Nanobody mutations along a strand of the p-cumate 2,3-dioxygenase ferredoxin

The surface this nanobody covered was the C-terminal strand of its target, a neighbouring group of hydrophobic side chains, and an acidic loop near the N-terminus. The target was the ferredoxin component of the p-cumate 2,3-dioxygenase system from Pseudomonadota. All structures and outcomes here are model predictions, plausible but untested by experiment.

Target sequence: MLQVALEDRPPVTVYRVEDRFYVTDDTCTHGKASFAEDGELEGFSVVCTWHDGKFDIRTGAPLCAPCSVPIKTYPVSIEEGAVLIEVN

Starting nanobody: QVQLQESGGGLVQAGGSLRLSCAVSGSVSNIATTDWYRQAPGKQRELVASLSSGGSTNYADSVKGRFTITRDNAKNTVYLQMNSLKPEDTAVYYCHAKKRGRGGFRYLAQYWGQGTQVTVSS

Folding the sequences together gives this model.
């Protein structure tokens, strides 16, 4: 997992699973922890280690109580070795 | 953030010309490229033309010599001049921008417009 700073916006987290890239907001909606700094990746699930919030990195869906607010995900494409993050 | 608004699409006869406009607004600093893509029904979206911040252009082979991408910096508007149009050019045309992250890293933000329909009749 890698924290990525995009200009003029909060950072995102980039995940690599089975040679595919996924992107979510970096801040957990449950506890404000950074997924890149304080999270653990388990397959397609990211766990916030502060309050054990669990989310699907593909959809942003919360996967356990007490999480109720999804995290935002961003479509990704690869171009000439660059990861393009669709932010709108 | 960057907002992109296309205009200028429409119906045109084969052999005709059309000019698309992409108005670029919002935070326009650090835009690396402004590009045109198109998507015909049942096909994948494809790059048509790309214009770098430094003025370099790149074109799909299918449009070289017929299409020209230009920029008016005073209006923050990118144009696609389409000449010698063919029925095969019928598609939704999308404006696209890539914006560099801090320090120009290999992670780029990308932005899409809503699209404008171009229909070329025979």
């Amino acid at each position: 997992m890698l924290q990525v700073a995009l200009e003029d916006r909060p950072p995102v987290t980039v995940y690599r699973v089975e040679d595919r890239f996924y992107v979510t907001d970096d801040t957990c909606t449950h506890g404000k922890a950074s997924f890149a700094e304080d999270g653990e990746l388990e397959g397609f699930s990211v766990v916030c280690t502060w309050h054990d919030g669990k989310f699907d990195i593909r959809t942003g869906a919360p996967l356990c109580a007490p999480c109720s607010v999804p995290i935002k995900t961003y479509p990704v494409s690869i171009e000439e070795g660059a990861v393009l993050i669709e932010v709108n | 953030q960057v907002q992109l608004q296309e205009s200028g699409g429409g119906l045109v006869q084969a052999g005709g010309s059309l000019r698309l406009s992409c108005a670029v607004s919002g935070s326009v600093s650090n835009i690396a490229t402004t590009d045109w893509y198109r998507q015909a029904p049942g096909k994948q979206r494809e790059l048509v033309a790309s214009l770098s911040s430094g003025g370099s252009t790149n074109y799909a082979d299918s449009v070289k010599g017929r299409f020209t991408i230009t920029r008016d910096n005073a209006k923050n508007t990118v144009y696609l001049q389409m000449n010698s149009l063919k029925p095969e050019d019928t598609a939704v045309y999308y404006c696209h921008a890539k914006k560099r992250g801090r320090g120009g890293f290999r992670y780029l933000a990308q932005y899409w417009g809503q699209g404008t329909q171009v229909t070329v009749s025979s």

Numbering runs sequentially along each chain, with no antibody scheme applied. At the start, the nanobody's CDR3 lay along the target strand, with R106, L108 and Q110 making backbone hydrogen bonds to target V83, I85 and V87. CDR1 reached the loop holding target E7 and D8. Each mutant was built from, and compared with, the best design so far, which I call the working design.

Q110->E, in CDR3, made predicted binding far weaker. Besides its backbone bonds, the glutamine had hydrogen bonded to target S77 and rested against L84 and E86. The mutant could not be placed reliably on the target. A likely cause was the new negative charge beside target E86.

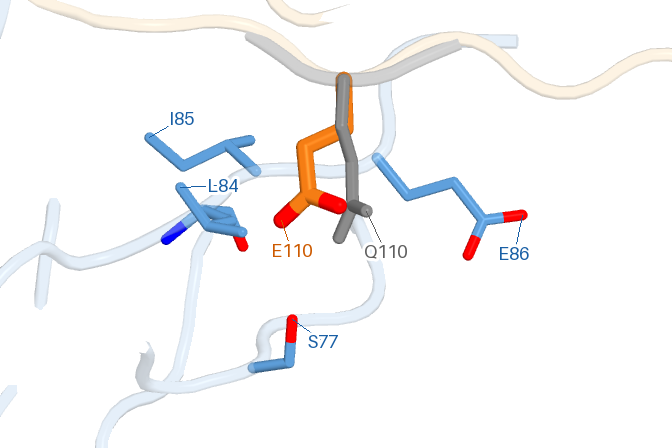
Q110->E overlaid on the earlier pose near target S77, L84, I85 and E86, with the old side chain gray, the new one orange and target residues blue. Here and below, any dashes link polar atoms that lie close in one sampled model; the text counts only contacts that most of the models share.

S27->L, in CDR1, left predicted binding essentially unchanged. Serine's hydrogen bond to target D8 gave way to leucine lying against the same residue, apparently an even trade.

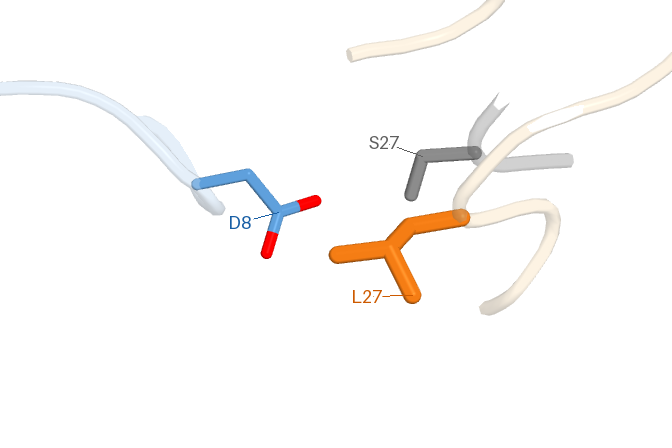
S27->L beside target D8.

The CDR1 pair S27->D and S29->A performed about as well as the working design in silico. The aspartate lost the bond to target D8 and put a negative charge near both E7 and D8, while alanine gave up a faint contact with E7. Repulsion may have mattered little at this edge of the interface. Neither mutation was kept.

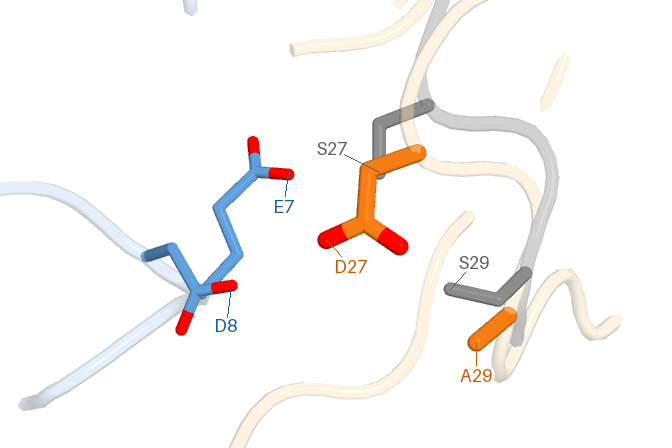
S27->D and S29->A by target E7 and D8.

With Y111->R, in CDR3, predicted binding was weaker. The tyrosine had covered target V87 and N88, and the arginine mutant had no dependable bound structure. A flexible, charged side chain was probably a poor substitute for a ring over valine.

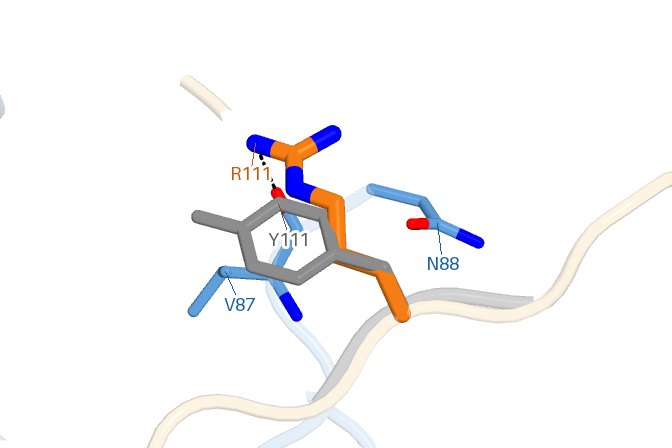
Y111->R near target V87 and N88.

L108->Y together with A109->L, both in CDR3, outperformed the working design in silico. Y108 kept the backbone bonds to target V83 and I85 and the contact with L84, and added A82. Alanine at 109 had touched only target V87, whereas leucine also reached L6 and I85, plausibly burying more hydrophobic surface.

The surroundings shifted too. Nanobody F105 settled against target L2 and V4, while Y107 left L2 and V14. Nanobody S27 gained a hydrogen bond to target E7, and Q110 lost its bond to S77. The gain could not be divided between the two mutations, and both were carried forward.

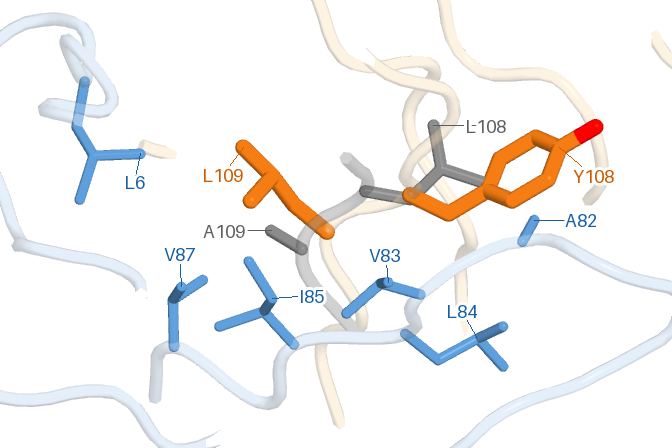
L108->Y and A109->L among target L6, A82, V83, L84, I85 and V87.

G104->Y made no real difference to predicted binding. This CDR3 glycine had no lasting contact with the target, and the tyrosine only grazed target L2, although nanobody Q110 picked up a contact with I85. The added ring seemed to find little to cover.

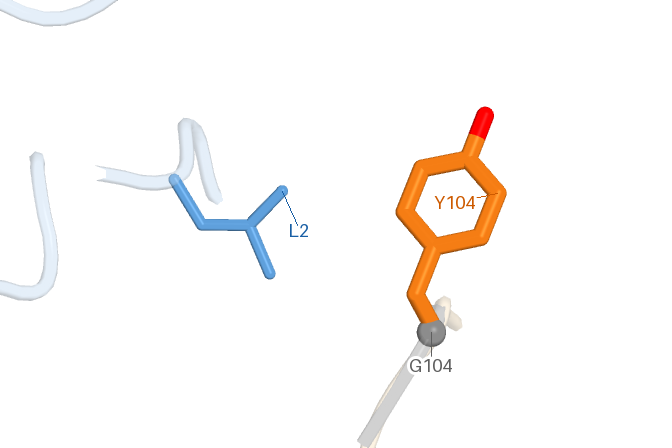
G104->Y near target L2.

Predicted binding also held level with S29->T. The serine had only brushed target E7 and threonine made no consistent contact, suggesting that this CDR1 position contributed little.

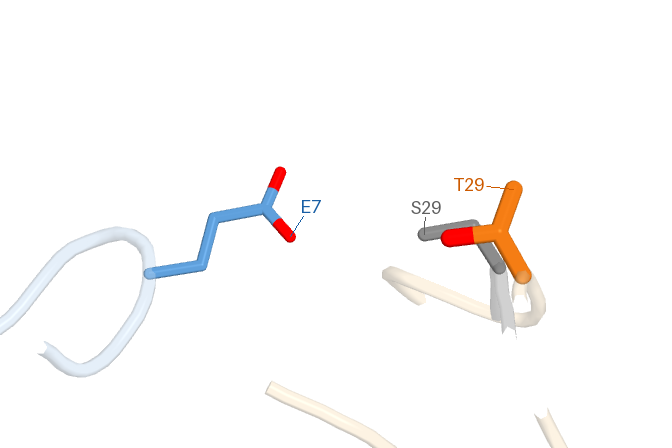
S29->T near target E7.

F105->W, in CDR3, roughly matched the working design in silico. Phenylalanine had sat against target L2, V4, V14 and V83. Tryptophan kept all but V4, and neighbouring R106 lost its backbone bond to target V83. The patch appeared to accept the larger ring without rewarding it.

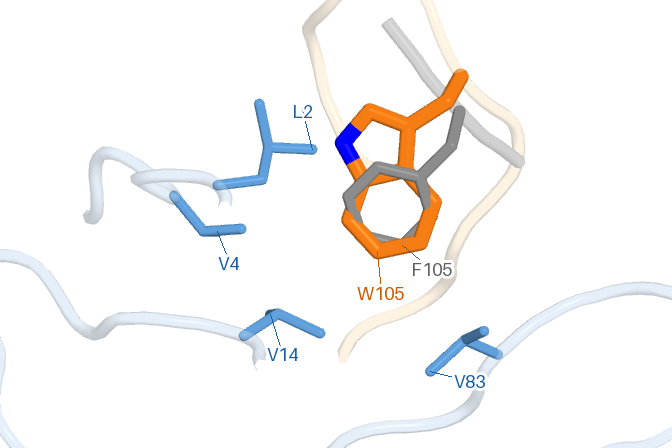
F105->W against target L2, V4, V14 and V83.

For S27->Y, predicted binding was stronger, and this mutant became the working design. The serine had been hydrogen bonding to target E7 and D8, and tyrosine lay against both instead. A broad ring may cover this loop better than the leucine tried earlier, which reached only D8, though that comparison spanned different CDR3 sequences.

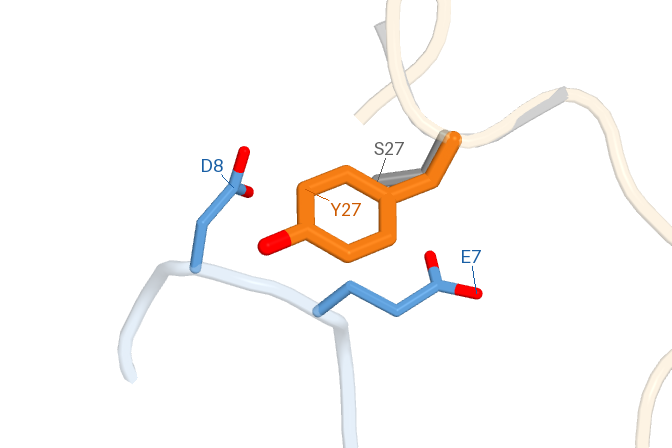
S27->Y against target E7 and D8.

Combining F105->H with Y107->I in CDR3 gave about the same predicted binding and was not adopted. Histidine gave up phenylalanine's contacts with target L2, V14 and V83. Isoleucine kept tyrosine's contacts with V4 and V83 and added L2, so one position may have partly covered for the other.

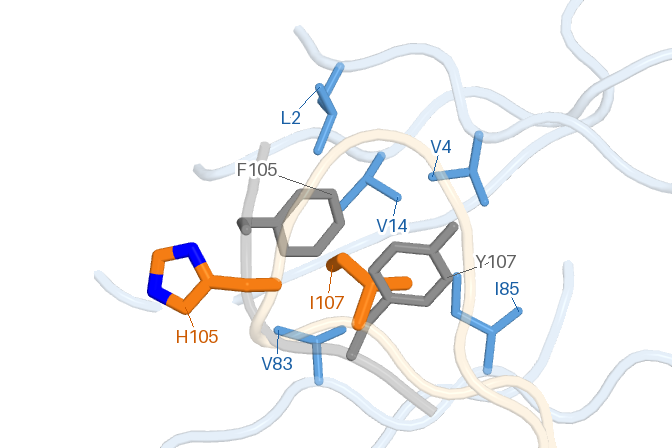
F105->H and Y107->I by target L2, V4, V14, V83 and I85.

The Q110->L mutant outperformed the working design in silico and replaced it. Leucine preserved the backbone bonds to target I85 and V87 and the contacts with L84 and E86, and it also packed against I85. Nanobody Y111 lost touch with target N88. With the S77 bond already gone, glutamine's amide probably offered little. Taken with the glutamate result, this suggested that the site prefers an uncharged, hydrophobic side chain.

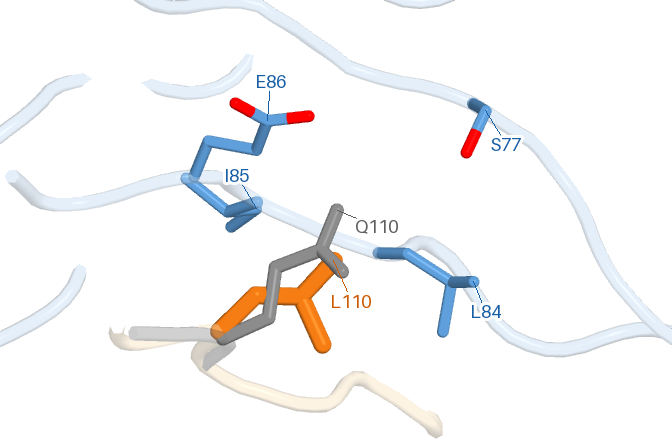
Q110->L among target S77, L84, I85 and E86.

R106->Y with Y111->R underperformed by a wide margin in silico. In CDR3, R106 had hydrogen bonded to the backbone of target E80, touched A82 and paired its backbone with V83, while Y111 had covered V87. No trustworthy bound arrangement emerged for the mutant. Since Y111->R had already been harmful alone, the effect of changing R106 remained unknown.

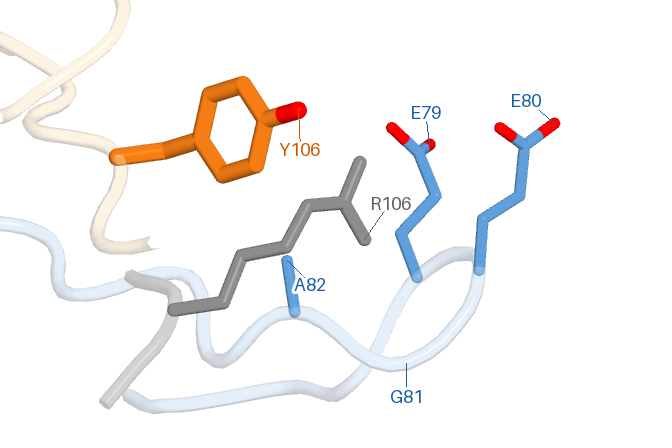
R106->Y overlaid on the earlier pose near target E79, E80, G81 and A82.

Y111->H made predicted binding much weaker. Histidine still touched target V87 and even regained N88, so the contacts did not explain the drop. One possibility, consistent with the arginine result, is that the position needs tyrosine's larger, more hydrophobic ring.

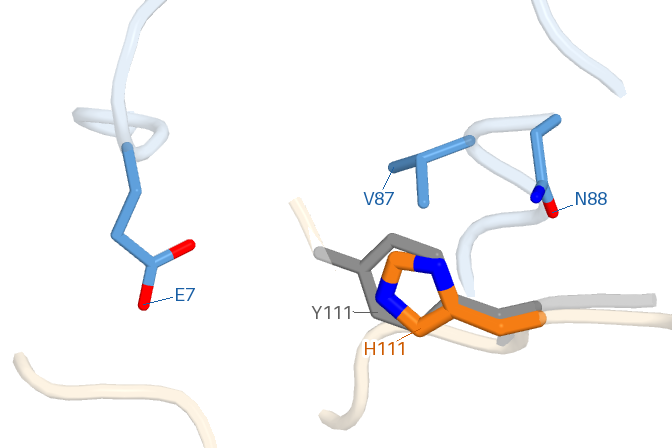
Y111->H with target E7, V87 and N88.

L109->V underperformed the working design in silico. The shorter side chain kept target L6 and V87 but no longer reached I85. Nanobody L110 lost its backbone bond to target V87, and framework Q1 lost its bond to the backbone of target E7, although framework W112 gained one to target E86. Leucine's extra reach probably helped seat this part of CDR3.

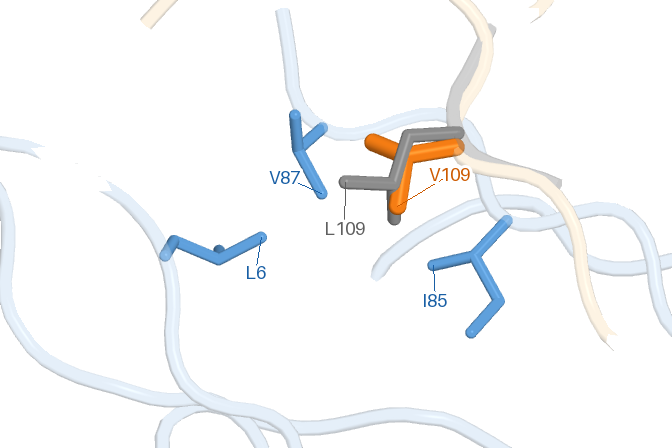
L109->V by target L6, I85 and V87.

Predicted binding was far weaker when F105->I was paired with Y107->W. Phenylalanine had spanned target L2, V4, V14 and V83, but isoleucine scarcely reached L2. Tryptophan touched only V4 and V83, as tyrosine had, and nanobody Q1 lost its bond to target E7. Unlike in the earlier double mutant here, position 107 did not take over L2, which might explain the difference. Neither mutation could be blamed alone.

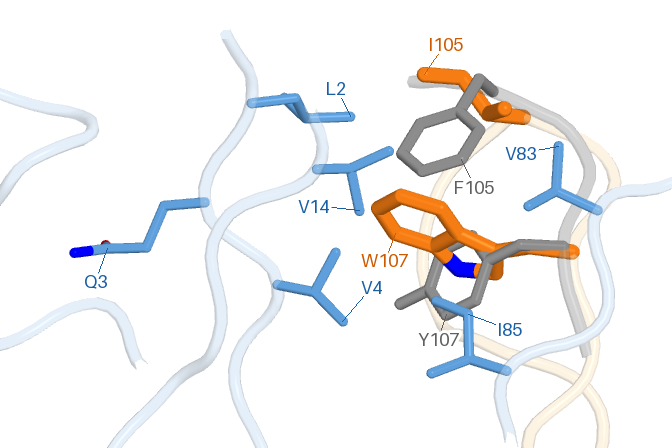
F105->I and Y107->W by target L2, Q3, V4, V14, V83 and I85.

Y108->N came out level in silico and was not kept. Asparagine lost the contact with target A82 but retained L84 and the backbone bonds to V83 and I85. This position seemed to work mainly through its backbone, with the ring dispensable.

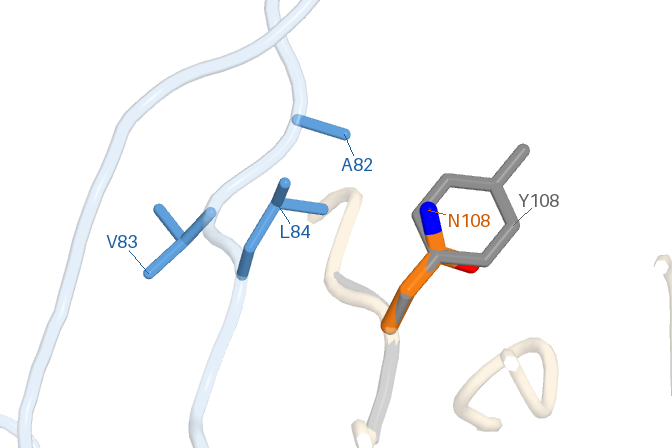
Y108->N by target A82, V83 and L84.

The best design overall carried S27->Y, L108->Y, A109->L and Q110->L. It far outperformed the starting nanobody in silico, with a confidently modelled interface.

Final nanobody: QVQLQESGGGLVQAGGSLRLSCAVSGYVSNIATTDWYRQAPGKQRELVASLSSGGSTNYADSVKGRFTITRDNAKNTVYLQMNSLKPEDTAVYYCHAKKRGRGGFRYYLLYWGQGTQVTVSS

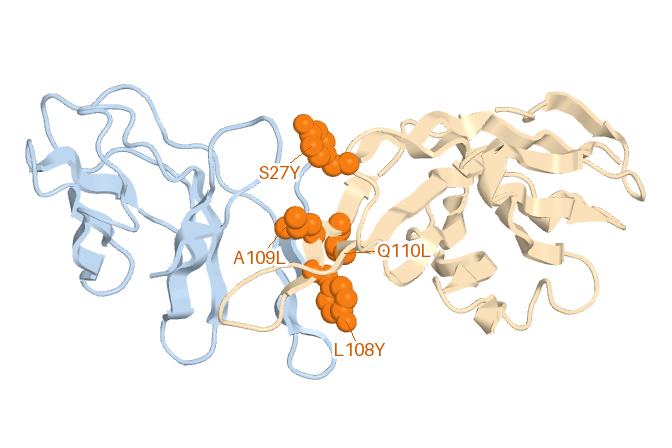
The final complex, with the target pale blue, the nanobody pale orange and side chains that differ from the start as orange spheres.

For this target, the predictions favor a CDR3 whose backbone at 106, 108 and 110 pairs with target V83, I85 and V87, supported by hydrophobic side chains. They favor leucine at nanobody 109 to reach target L6, I85 and V87, leucine at 110 against L84, I85 and E86, and tyrosine at 111 over V87. Positions 105 and 107 should between them cover the target patch of L2, V4, V14 and V83. In CDR1, tyrosine at 27 was preferred against target E7 and D8. Nanobody K98 and K99 formed salt bridges with target E79 and E7 in the final model, but neither was varied.

Positions 29, 104 and 108 tolerated the substitutions tried. The predictions argue against a negative charge at 110, shortening 109 to valine, arginine or histidine at 111, and combining isoleucine at 105 with tryptophan at 107.